# A two-helix minibinder against a MarR family regulator

An arginine projects from a helix otherwise rich in alanine and other nonpolar residues, marking the binding site on the target, a MarR family transcriptional regulator from Alphaproteobacteria. The structures and outcomes below are computed by a structural model and, though plausible, have not been checked by measurement.

Target sequence: MTSESQPGLTRDQVIAVRDACLCLHVQRAARALARQFDEAFRPFGLTNGQFSLLMALHQENPPTIGKLAPFLAMDRTTLTAALKPLERRGLVVTKPGEKDRRARHLHLTPEGRALMLRAHAVWVAAHAQLDTRLLAEGIDPDAMRAGLTQLARPPADPPKDQPLAQGITG

Starting binder: MSETSRKQIKRLRKSLRQLREKFAEIFKYAIEKGASEEEFEEILEEYASLLKKFAKQFKEILKREQ

Structure prediction before any mutation:
Amino acid sequence: MTSESQPGLTRDQVIAVRDACLCLHVQRAARALARQFDEAFRPFGLTNGQFSLLMALHQENPPTIGKLAPFLAMDRTTLTAALKPLERRGLVVTKPGEKDRRARHLHLTPEGRALMLRAHAVWVAAHAQLDTRLLAEGIDPDAMRAGLTQLARPPADPPKDQPLAQGITG
Amino acid sequence: MSETSRKQIKRLRKSLRQLREKFAEIFKYAIEKGASEEEFEEILEEYASLLKKFAKQFKEILKREQ
């Protein structure tokens, strides 16, 4: 490759970035899915993100904000702001803990649980359709999910038995 | 039947079972809260719409297997 006298990128180099960049592919897929699910949840007045919050609260042990935030990979301020519209709609409430009344636990209300169940039915049908479309294209949906989960992990710390850990991580 | 179609049908059957179970809960809650006739009709239309989506997917798989 002898492009020393021509600064910038060739057409082939631009195409290679477009086609190979995982960040670009993931961002495009995420935006498309978000639009699809925001539309699917529109009859319930929910965004996809709000549905995800309601689902995260559907559990036997209602979490505190402090436990929910790291689980969702959100900071507490962002999570608190995202919960306010759901609280105003009466879908979520904060209650003191039974053993530690200073702890504030997030609960789905009966109305929140009912709405979540209806939205979840839509989610089930939509994901069944997505999975069957992927399979028709020769793509294993479970392998895709596993790959995306790996990409979302923070960079691994070096193994303890490797002396070159510092200064190599990207 | 191809392995692809077998995997698709297995996933659709599982999802359809989940859908049926969810609507059983939804109808139970609606009855307990004294839902209006209009609210029941809305829930029934939602269920029917989702069932039609499953039926379409099953038909597409069976047609492909010819």

The binder has 66 residues, so any higher number, including that arginine, R118, belongs to the target. Swaps are always in the binder, and each trial is compared with the working design, the best so far.

## 1. Positions 12 and 23

The first trial swaps L to K at position 12 and F to L at position 23, both in helix 1. L12 rests against T132, and F23 against A121. The pair is predicted to destabilize the complex severely, leaving no reliable pose. A charge replacing a nonpolar contact could be responsible, as could a smaller side chain over the alanine.

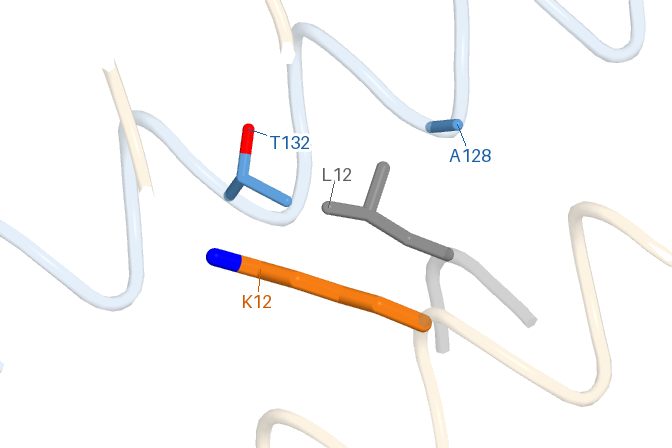
L to K at position 12, laid onto the earlier pose near A128 and T132, with the old side chain gray, the new one orange and target residues blue. Dashes in these pictures mark polar contacts in a single prediction; the text goes by what most predictions agree on, which may be fewer bonds.

## 2. Positions 18 and 53

Q to M at position 18 accompanies K to I at position 53, in helix 2. Q18 only grazes V124, and K53 has no lasting target contact. The variant comes out ahead in the prediction and becomes the working design. M18 lies against H120 and V124, and I53 against Q129, although Y29 loses touch with P110. Either swap may help by burying more nonpolar surface.

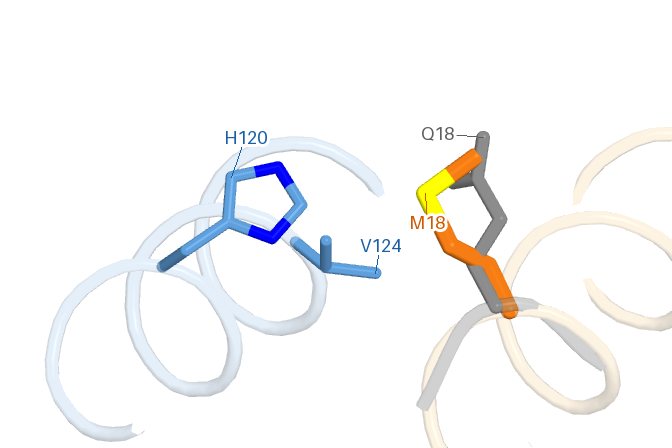
Q to M at position 18, beside H120 and V124.

## 3. Positions 12 and 29

The swaps are L to H at position 12, which touches T132, and Y to M at position 29, which touches A114. The result is predicted to be strongly deleterious, and the binder's placement becomes uncertain. Histidine may be too polar here, or flexible methionine a poor substitute for a flat ring.

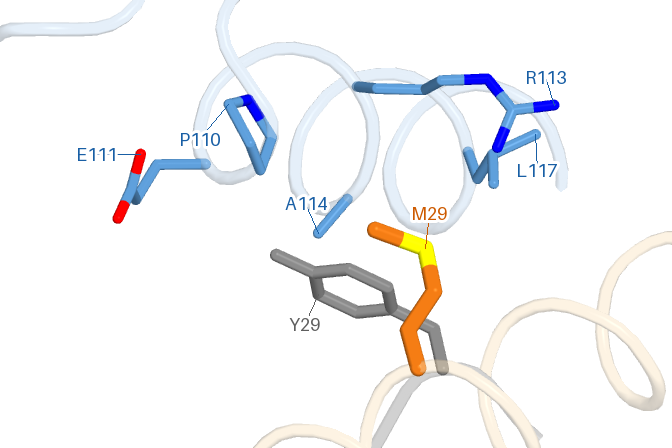
Y to M at position 29, near P110, E111, R113, A114 and L117.

## 4. Positions 29 and 50

Y to I at position 29 is paired with L to R at position 50. Y29 meets A114, while L50, in helix 2, covers A121, V122 and A125. This design falls far behind in the prediction, without a dependable pose. Burying arginine against three nonpolar residues is probably costly, though the missing tyrosine may also matter.

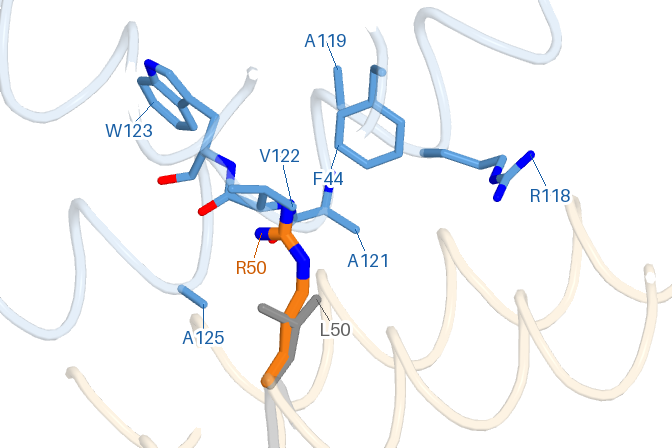
L to R at position 50, laid onto the earlier pose near R118, A121, V122 and A125.

## 5. Positions 23 and 50

This trial swaps F to Y at position 23 and L to G at position 50, whose original side chains both contact A121. A large destabilization is predicted, and no clear binding arrangement emerges. Glycine would leave a cavity and weaken the helix, while tyrosine would bring a hydroxyl into nonpolar surroundings.

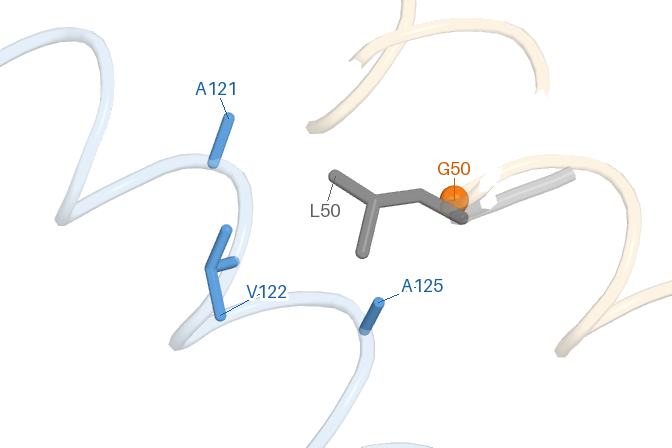
L to G at position 50, facing A121, V122 and A125.

## 6. Positions 18 and 50

Here the swaps are M to V at position 18 and L to V at position 50. M18 spans H120 and V124, and L50 spans A121, V122 and A125. The combination is predicted to be deleterious. V18 retains only V124, and V50 only A125, suggesting that nonpolar character is insufficient without the length to reach the target.

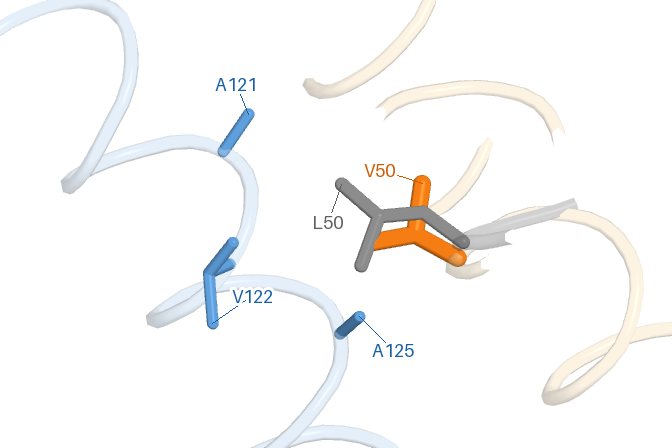
L to V at position 50, opposite A121, V122 and A125.

## 7. Positions 19 and 26

L to Y at position 19 joins I to F at position 26. L19 sits on A121, and I26 on L117 and R118. The model predicts a heavily destabilized complex and cannot place the binder with confidence. One or both rings may be too bulky for the space between the helices.

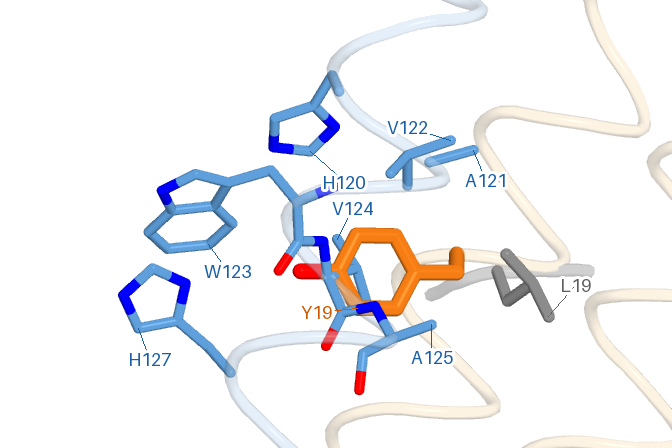
L to Y at position 19, laid onto the earlier pose near H120, A121, V124 and A125.

## 8. Positions 29 and 54

The trial combines Y to R at position 29, over A114, with F to S at position 54, over A125 and A128. It comes out far behind in the prediction, with the pose unresolved. Serine probably cannot cover the two alanines, and arginine may be repelled by nearby R113.

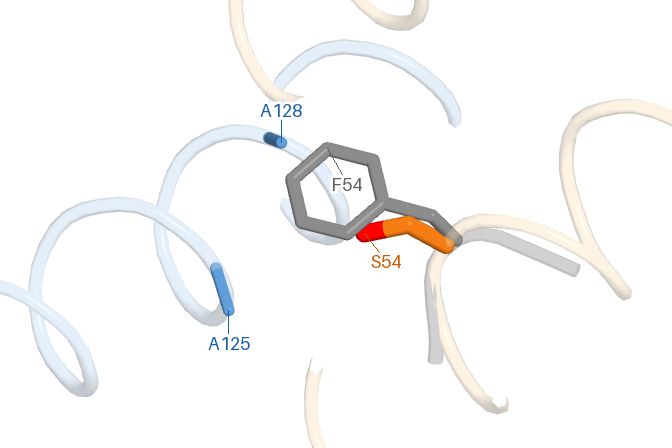
F to S at position 54, laid onto the earlier pose beside A125 and A128.

## 9. Positions 42 and 50

E to Y at position 42 comes with L to V at position 50. E42 forms a salt bridge with R118, and L50 covers the patch around V122. The predicted effect is strongly deleterious, with no trustworthy pose. The same valine cost less in trial 6, which hints that losing the salt bridge adds damage, although the accompanying swaps differ.

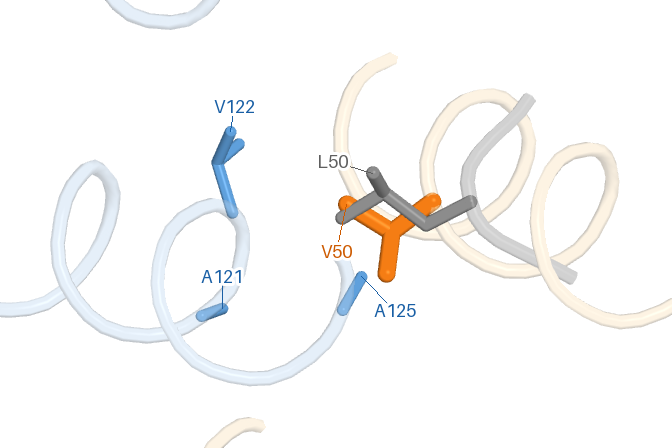
L to V at position 50, near A121, V122 and A125.

## 10. Positions 15 and 22

The swaps are S to I at position 15 and K to Y at position 22. S15 brushes V124 and A128, and K22 leans on H120. Together they are predicted to destabilize the complex greatly, and the binder finds no definite position. Crowding is possible, but the contacts do not settle the cause.

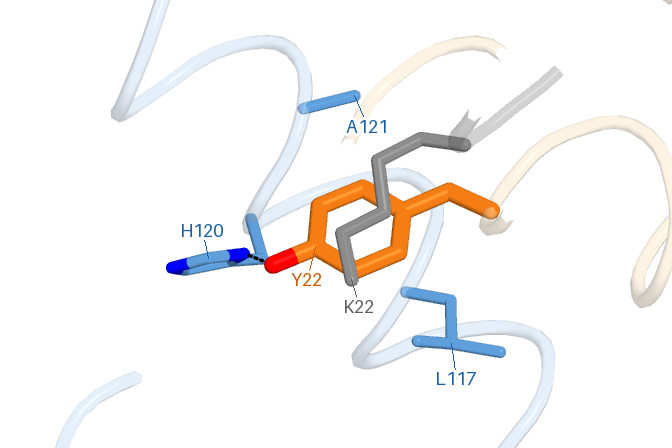
K to Y at position 22, near L117, H120 and A121.

## 11. Positions 25 and 29

E to R at position 25 is tried with Y to F at position 29. E25 forms a salt bridge with R113 and touches L117, while Y29 contacts A114. The prediction puts this variant far behind and gives no credible pose. Charge reversal beside R113 is a plausible cause, though loss of the tyrosine hydroxyl may contribute.

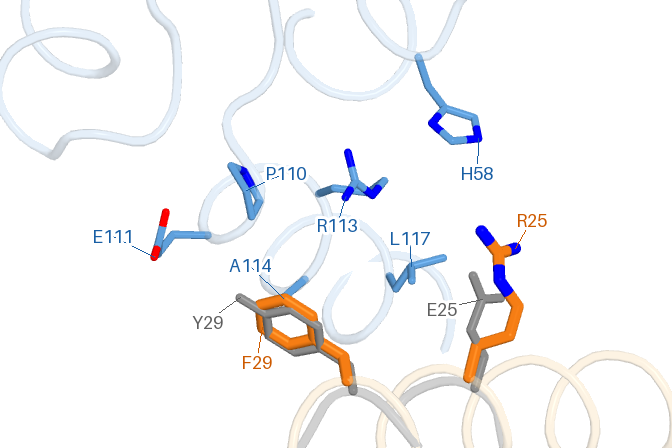
Y to F at position 29 and E to R at position 25, near P110, R113, A114 and L117.

## 12. Positions 8 and 15

This trial swaps Q to D at position 8 and S to N at position 15. Q8 hydrogen-bonds to the backbone of T132 and rests on T132 and L135, while S15 skims V124 and A128. The pair is predicted to be highly deleterious, leaving the pose in doubt. Aspartate is shorter and cannot donate a hydrogen bond as glutamine does, and position 15 may lack room for anything larger than serine.

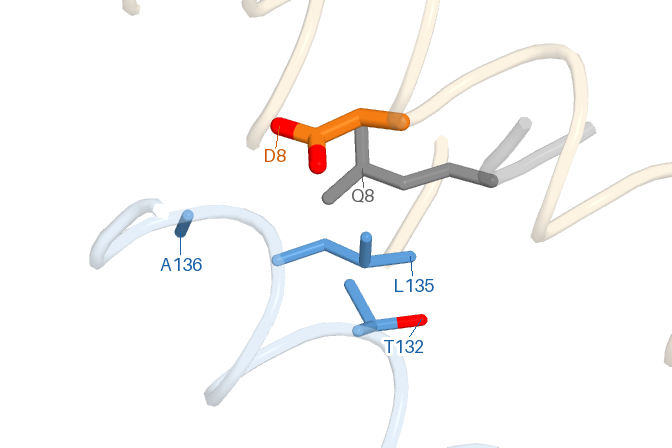
Q to D at position 8, near T132, L135 and A136.

## 13. Positions 7 and 57

K to R at position 7 accompanies Q to L at position 57. K7 touches L135, and Q57, in helix 2, touches Q129 and hydrogen-bonds to T132. The swaps are predicted to stabilize the complex and enter the working design. R7 keeps L135 and adds a salt bridge with D140, while L57 trades the hydrogen bond for packing across A128, Q129 and T132. Elsewhere, K22 gains L117, Y29 regains P110 and L12 slips from T132. The new charge pair and the broader packing could each explain the gain.

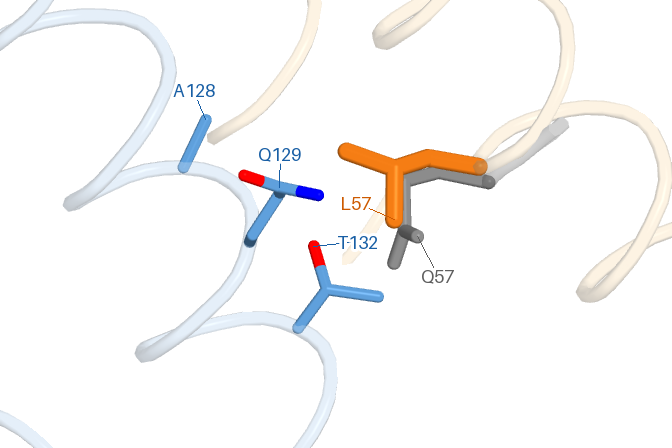
Q to L at position 57, against A128, Q129 and T132.

## 14. Positions 12 and 42

The swaps are L to W at position 12, now only skirting A128 and T132, and E to W at position 42, the partner of R118. This variant comes out behind in the prediction. W12 makes no persistent target contact, W42 lies against R118, and K22 gains a hydrogen bond to H120. Packing on the arginine may be a poor exchange for pairing with its charge.

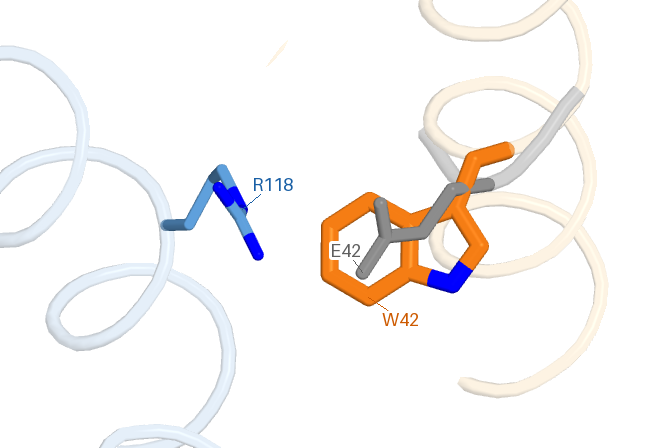
E to W at position 42, beside R118.

## 15. Positions 11 and 39

R to S at position 11 is paired with E to D at position 39. R11 forms salt bridges with D131 and D142 and touches P141, but lies near the like-charged R145. E39 has no regular target contact. The change is predicted to be beneficial and is carried forward.

S11 just grazes D131 and L135, and D39 stays clear of the target. K22 gains a hydrogen bond to H120 and Y29 reaches R113 and L117, while T4 loses L135 and L57 loses A128. Relief of repulsion from R145 may contribute, but the contacts do not readily explain improving despite two lost salt bridges.

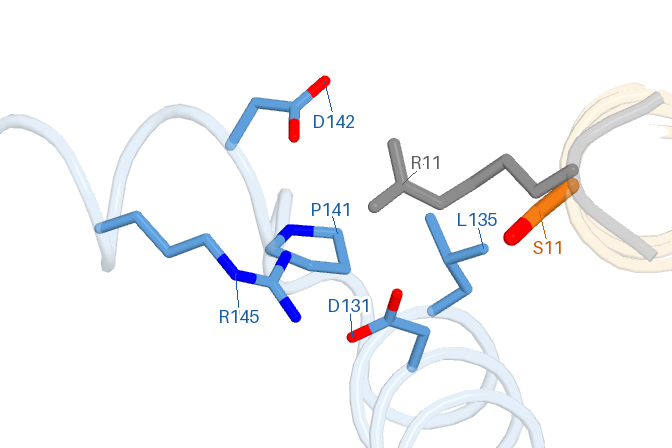
R to S at position 11, near D131, L135, P141, D142 and R145.

## 16. Positions 22 and 63

K to I at position 22 joins K to E at position 63. K22 hydrogen-bonds to H120 and touches H120 and A121, whereas K63 has no stable target contact. The prediction places this variant ahead, making it the working design. I22 covers L117, H120 and A121, Y29 releases L117, and E63 remains off the interface. A compact nonpolar side chain probably suits this patch, though an indirect effect of E63 cannot be excluded.

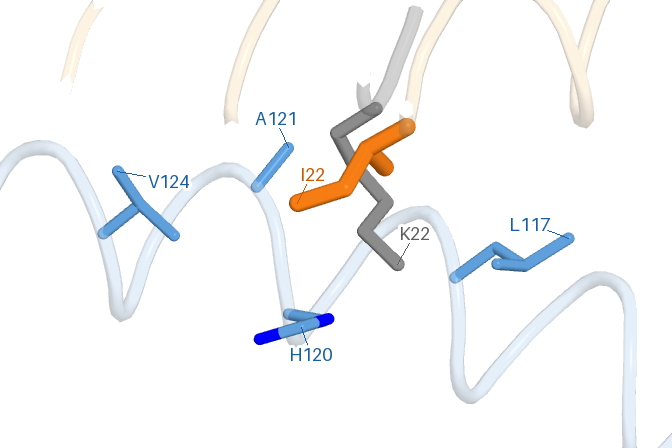
K to I at position 22, among L117, H120, A121 and V124.

## What the target wants from a binder

The best design carries the swaps from trials 2, 13, 15 and 16. It comes out far ahead of the start in the prediction, with a confidently modelled interface.

Final binder: MSETSRRQIKSLRKSLRMLREIFAEIFKYAIEKGASEEDFEEILEEYASLLKIFAKLFKEILEREQ

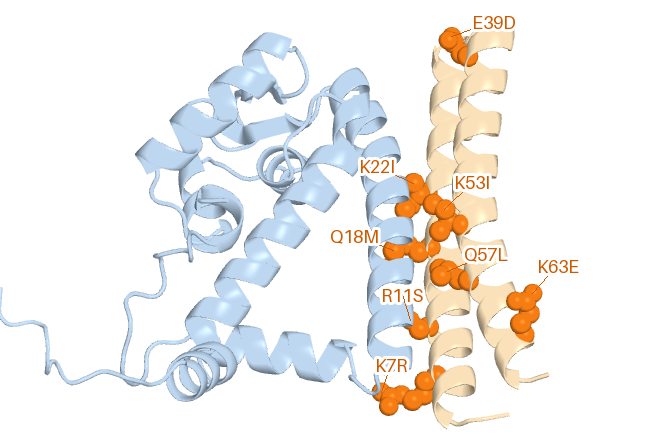
The whole final complex, with the target pale blue, the binder pale orange and side chains that differ from the start as orange spheres.

The predictions favor nonpolar coverage of the target helix from L117 to T132. Binder residues L19, I22, F23 and L50 surround A121, with I26 on L117, M18 on V124, F54 over A125 and A128, and I53 and L57 against Q129.

Around this core, they favor acids at positions 25, 42 and 46 facing R113 and R118, and arginine at position 7 facing D140. Q8 and Y29 hydrogen-bond to the backbone at T132 and P110, respectively. Salt bridges from position 11 appear dispensable.

The predictions disfavor shortening or charging L50, shrinking F54, adding aromatic bulk at positions 19, 22 and 26, enlarging S15, and replacing Q8, L12, F23, Y29 or the acids at 25 and 42. Because every swap was tested with a partner, these preferences for individual positions remain inferences.